# Designing a minibinder against a THUMP domain-containing protein

The target is a THUMP domain-containing protein from Candidatus Marsarchaeota.

Target sequence: MTGPAWLKSDEDLECEEPKAYVVVCSKAGKENSAFTEALDVLILSEAKPVLLKRTKTGGVFVFSISKDAAGRARALFKRGCAAISNVLYGEKVFTNMHELEGVLKSERVSIRIREKGDAFKDLQERSGSKASVLEVFEECAFLCTQKWV

Starting binder: SIKEELLEIAKEALEEYPKSYSKALLKALLEIRKADGKIYNKILSDLAKEGYSENGEKNFKIVVEFLEKLN

Modelled complex:
């Protein structure tokens, strides 16, 4: 990919800052509109969004954000979204089944399998709280503790 | 031209944050949004299609390529 000569800056190592995670689910057939709506909210919130996951259909996606921006992002999402059906927020990500032992003891935690993979192959979907949801991807799982939309 | 104005915004954002594409991208997108909300929305749509990622340089280049293709 070519570009202007001024586009060649080296990216430095930044100090690690507290991260949180936002899981967005689109309304059916509105996957790209939901993505642009969510990204716009996160840009306006100055949340420094980074896309971590998007399902093959494109209807579920996860951003990491700066935790400091969570309040502003929540407020903007709650003002209304035309293409988004659900927004969940959490502060923890897990990469293996062992790390999940404590989480799985709580029957209140819903489990949603978005992508299957070896890391969490023994997990099965289950219903629980709409505000306490483990969102499971091929190699990572996000524990969401707040429902914003 | 709007193309030249928006490319200058992107350039100035990277000059302000020469060591972080992620910070430069946020600055550029906020300024582009102020300058032309319609083009801004098209940029977000393009980022959605091209797979906006954790790679700040790739994301920034997607934006610049979009701007360079404007008439």

Every structure and effect here comes from computational prediction, not from binding measurements.

## L14D

Q: Binder L14 packs against target W6 and L7. What does aspartate do here?

A: Affinity is expected to stay about the same, so the starting binder remains the working design. D14 forms a salt bridge and a backbone hydrogen bond with target K8, which may offset the lost packing.

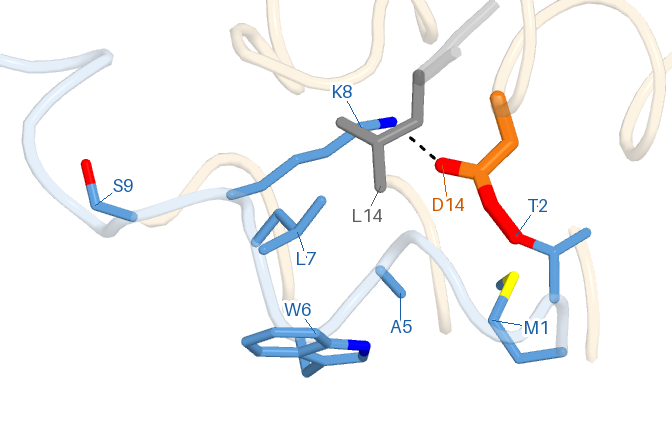
L14D near target W6, L7 and K8, with the old side chain gray, the new one orange and target residues blue. In every panel, a dashed line is a polar contact in that particular model; the text follows the consensus of the predictions, so the two can differ.

## Y40H

Q: Binder Y40 rests on target D40 and hydrogen-bonds to it. How does histidine compare?

A: This mutation is expected to reduce affinity greatly and is dropped. H40 keeps the hydrogen bond but loses the packing, suggesting that the larger ring's surface matters.

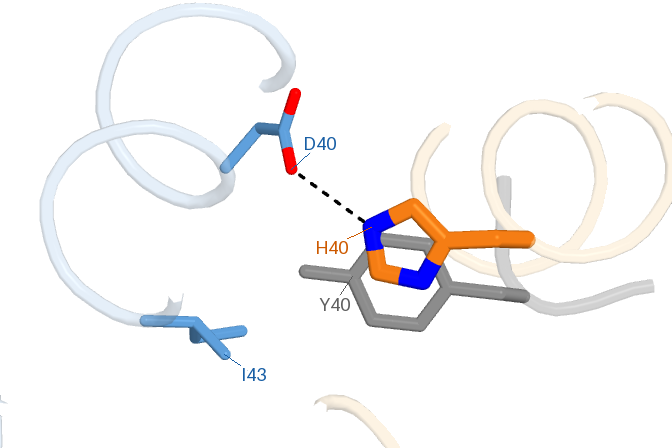
Y40H beside target D40 and I43.

## L47E

Q: Binder L47 lies against target L39. What if it becomes glutamate?

A: The mutant is expected to reduce affinity sharply and is discarded. No reliable binding arrangement emerges, perhaps because a charge is costly beside a hydrophobic leucine.

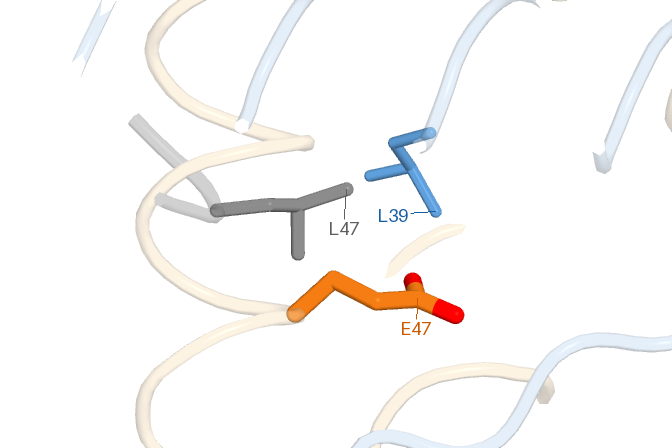
L47E beside target L39.

## A48Y

Q: Binder A48 touches target F35 and makes a backbone hydrogen bond with target R54. What follows from tyrosine?

A: A48Y is expected to enhance affinity and joins the working design. Y48 keeps both interactions and also packs against target E31, N32, R54 and F61, while binder S45 gains a hydrogen bond to target N32. The ring probably fills space that alanine leaves empty.

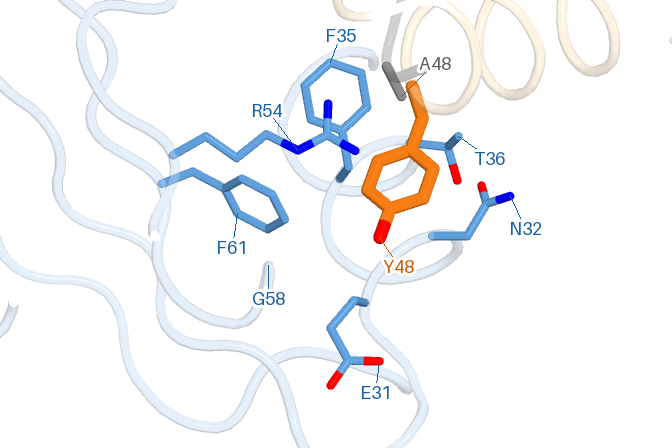
A48Y among target E31, N32, F35, R54 and F61.

## K23D

Q: Binder K23 now packs against target E14 and forms a salt bridge with it. What does reversing the charge do?

A: The reversal is expected to enhance affinity and is carried forward. D23 pairs with target K48 instead. That partner may be better placed, though swapping salt bridges does not by itself explain the gain.

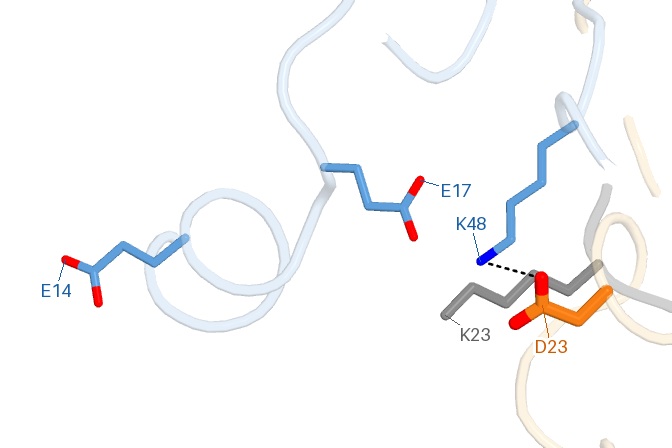
K23D near target E14, E17 and K48.

## Y48A

Q: Binder Y48 contacts target E31, N32, F35, R54 and F61. What happens on returning to alanine?

A: Reversion is expected to reduce affinity greatly, so tyrosine stays. The binder shifts, A48 retains only target F35 and the backbone bond to target R54, and binder S45 loses its hydrogen bond. This supports an anchoring role for the ring.

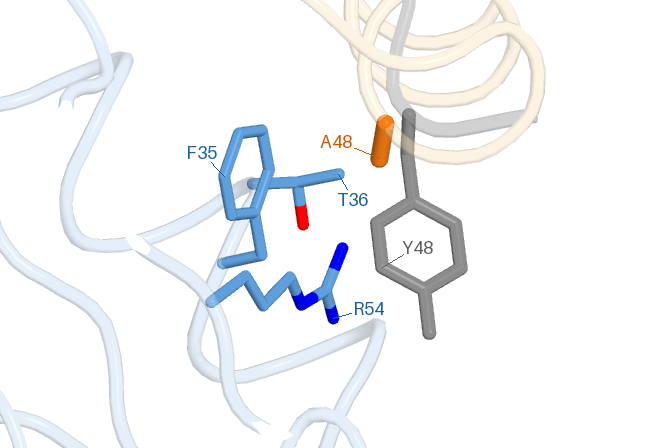
Y48A near target F35, T36 and R54, with the old binder overlaid on the new pose.

## L26H

Q: Binder L26 packs against target I43, E46 and K48. How does histidine fare?

A: Little change in affinity is expected, and the mutation is not kept. H26 trades target E46 for P49, hydrogen-bonding to its backbone. Binder D23 also ends up near the like-charged target E14, possibly cancelling any benefit.

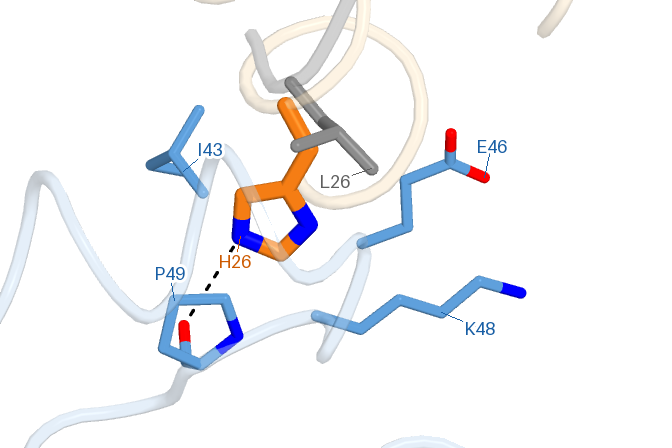
L26H among target I43, E46, K48 and P49.

## S22L, L30Y and Y40F

Q: Binder S22 has no stable contact, L30 touches target I43, and Y40 packs on and hydrogen-bonds to target D40. What do leucine, tyrosine and phenylalanine, respectively, do together?

A: The combination is expected to reduce affinity and is set aside. L22 reaches target V50, Y30 adds a hydrogen bond to target E46, and F40 packs on target D40 and I43 without a hydrogen bond. Binder L26 loses target I43, and binder Y52 loses its bond to the target P49 backbone. These losses may outweigh the gains, but no single mutation can be blamed.

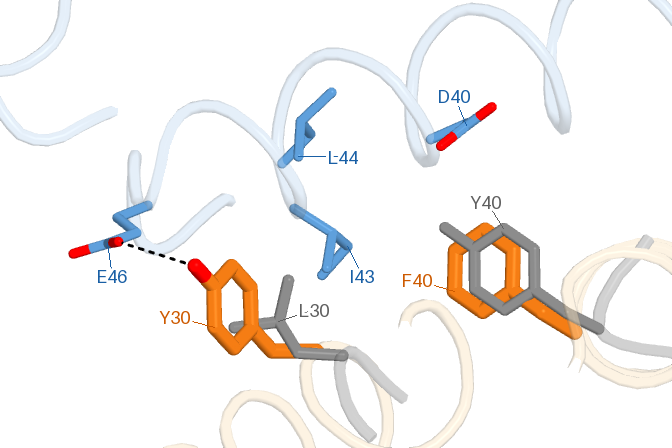
L30Y and Y40F near target D40, I43, L44 and E46.

## Y40L, S45F and E54A

Q: Binder Y40 and S45 hydrogen-bond to target D40 and N32, respectively, while E54 grazes target W6 and V50 to L52. What comes of mutating all three?

A: This mutant is expected to reduce affinity severely and is dropped. L40 hardly reaches target D40, F45 packs on target N32 and T36, and A54 makes a backbone-to-backbone hydrogen bond with target L51. Lost packing at binder position 40 echoes Y40H, though the cause is not isolated.

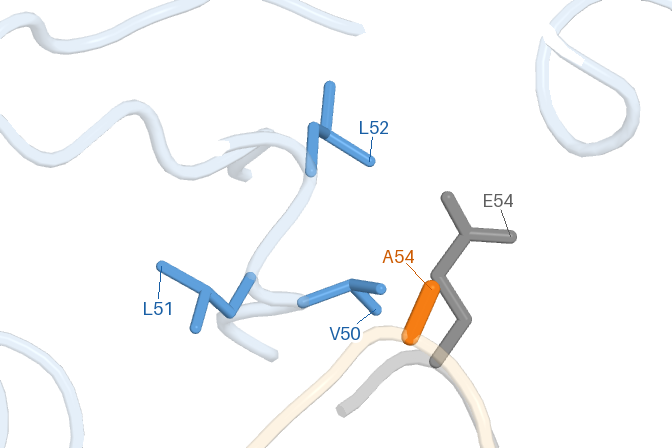
E54A beside target V50, L51 and L52.

## L26I, K49D and Y52F

Q: Binder L26 contacts target I43, E46 and K48, and binder K49 brushes target N32. Binder Y52 packs on target F35, L39 and L51 and hydrogen-bonds to the target P49 backbone. How does this triple mutant do?

A: It is expected to reduce affinity, so the working design stands. I26 touches only target K48 and P49, D49 hydrogen-bonds to target N32, and F52 keeps its packing but lacks the hydroxyl that bonded to the target backbone. The losses at binder positions 26 and 52 could both contribute.

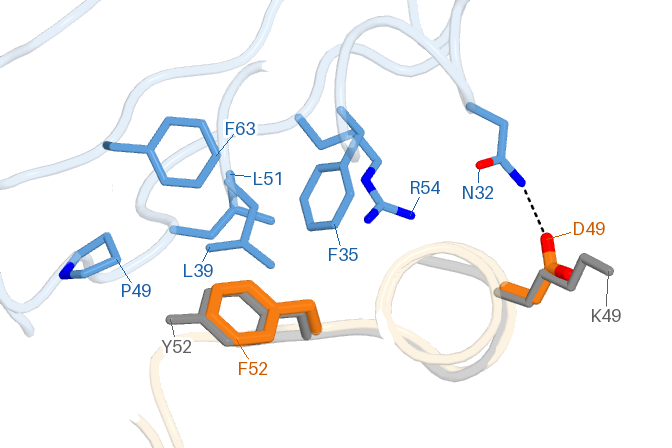
Y52F and K49D near target N32, F35, L39, P49 and L51.

## L30Y

Q: Binder L30 touches target I43. What does tyrosine do on its own?

A: Alone, it is expected to reduce affinity greatly and is not adopted. Y30 leaves target I43 for target L44, without the E46 hydrogen bond seen earlier. The bulkier ring seems to fit poorly among its present neighbors.

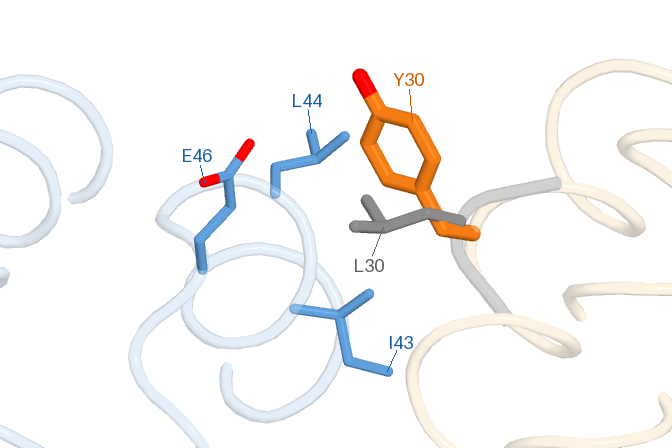
L30Y near target I43, L44 and E46.

## E54S

Q: Binder E54 only skims target W6 and V50 to L52. Does serine make a difference?

A: Expected affinity is essentially unchanged, and glutamate stays. S54 makes a backbone-to-backbone hydrogen bond with target L51, and contacts appear elsewhere with target W6, K8 and S9. These apparently add little.

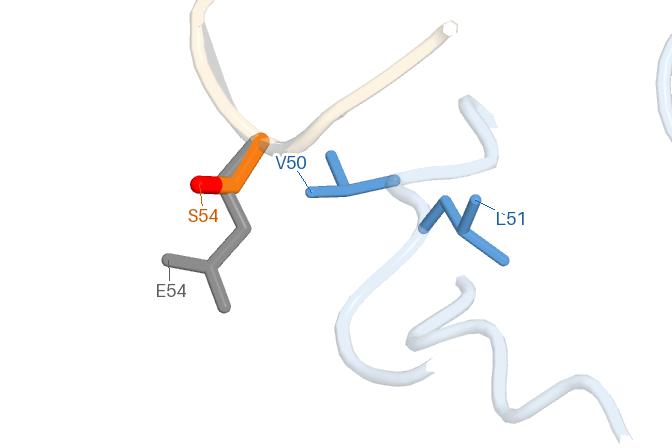
E54S near target V50 and L51, with the old binder overlaid on the new pose.

## L47D, Y48L and K49L

Q: Binder L47 now lightly touches target F35 and L39, Y48 sits against target F35, F61 and their neighbors, and K49 brushes target N32. What if all three change?

A: The mutant is expected to reduce affinity drastically and is discarded. It has no dependable predicted placement. Both an acid at binder position 47 and loss of the Y48 ring scored against earlier mutants, so either could be responsible.

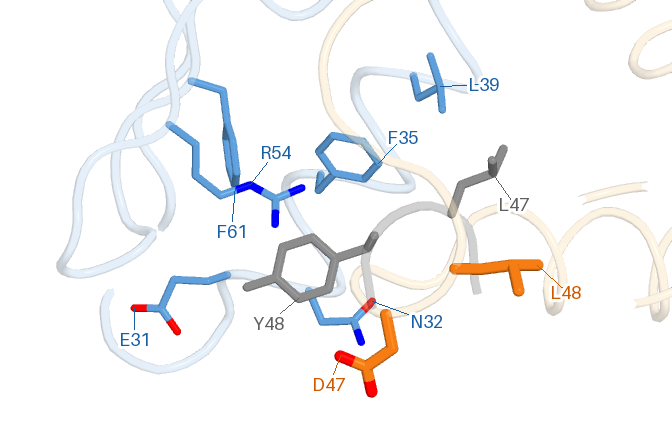
Y48L and L47D near target F35, L39, R54 and F61, with the mutant overlaid on the earlier design's pose.

## R33W

Q: Binder R33 forms a salt bridge with target D40 and packs on target L44. What is the effect of tryptophan?

A: R33W is expected to reduce affinity greatly, so arginine stays. W33 still touches target L44 but cannot form the salt bridge, the likely source of the penalty.

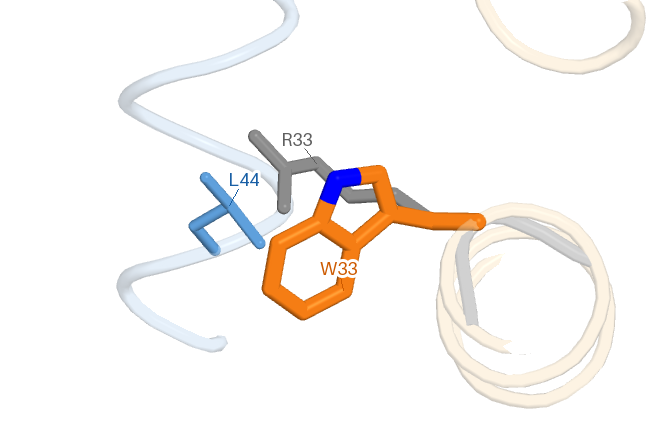
R33W beside target L44, with the old binder overlaid on the new pose.

## L29I

Q: Binder L29 packs against target I43. How does its isomer compare?

A: Isoleucine is expected to reduce affinity and is not kept. I29 touches the same residue, so the contacts offer no explanation. Branching near the backbone may suit this helix less well.

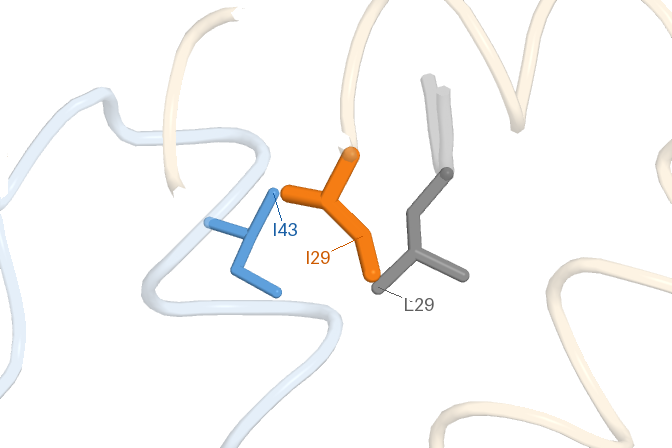
L29I beside target I43.

## L26H, L30Y and Y40F

Q: Binder L26 contacts target I43, E46 and K48, binder L30 touches target I43, and binder Y40 packs on and hydrogen-bonds to target D40. What do these mutations do together?

A: Together they are expected to enhance affinity, and all enter the working design. H26 packs on target K48 and P49 and hydrogen-bonds to the P49 backbone. Y30 covers target I43, L44 and E46, and F40 rests on target D40 and I43. Since L26H alone is neutral and L30Y alone is strongly unfavorable, the side chains probably accommodate one another. Y40F is not tested alone.

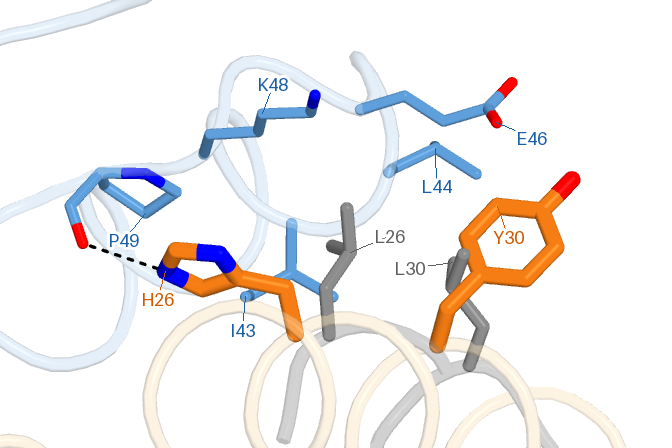
L26H and L30Y among target I43, L44, E46, K48 and P49.

## S22L, K42R and E54S

Q: Binder S22 and K42 have no lasting target contacts, and E54 now packs on target W6. What does changing these three bring?

A: Affinity is expected to hold roughly level, and the mutant is not adopted. L22 touches target V50, R42 still has no steady partner, and S54 only grazes target V50 and L51. These positions seem peripheral.

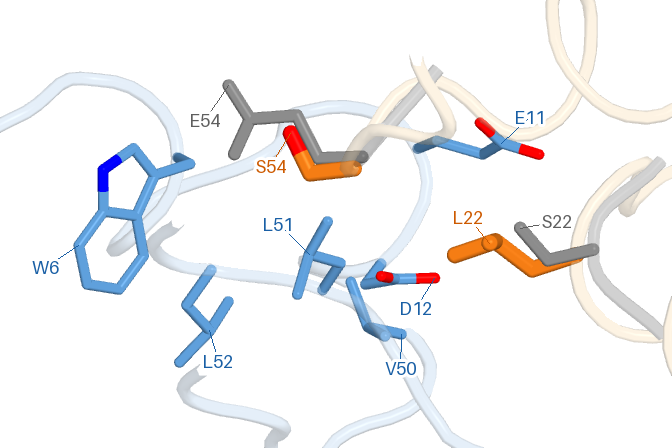
E54S and S22L near target W6, V50, L51 and L52.

## The final design

The best design carries K23D, L26H, L30Y, Y40F and A48Y. Its interface is confidently predicted, and it is expected to enhance affinity greatly over the starting binder.

Final binder: SIKEELLEIAKEALEEYPKSYSDALHKALYEIRKADGKIFNKILSDLYKEGYSENGEKNFKIVVEFLEKLN

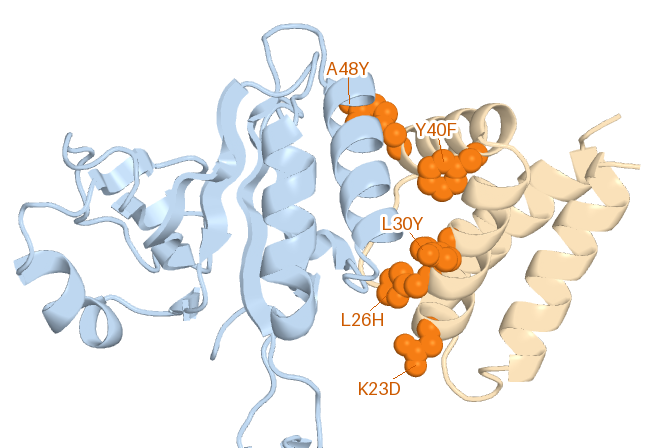
The final complex, with the target pale blue, the binder pale orange and side chains that differ from the start as orange spheres.

## What this target wants

The predictions favor a binder that covers the target helix from E31 to L44. The clearest anchor is a large aromatic, binder Y48, against target F35 and F61. Binder L44 and Y52 pack on target L39, with Y52 also hydrogen-bonding to the target P49 backbone, though neither is mutated alone.

Around target D40 and I43, the predictions favor arginine at binder position 33, a six-membered aromatic ring at 40 and leucine at 29. Binder H26 and Y30 are favored as a set with F40. Aspartate is preferred to lysine at binder position 23, near target K48, while positions 14 and 54 appear tolerant.

They argue against an acid at binder position 47, smaller side chains at 40 or 48, loss of the R33 salt bridge, and tyrosine at 30 without suitable neighbors.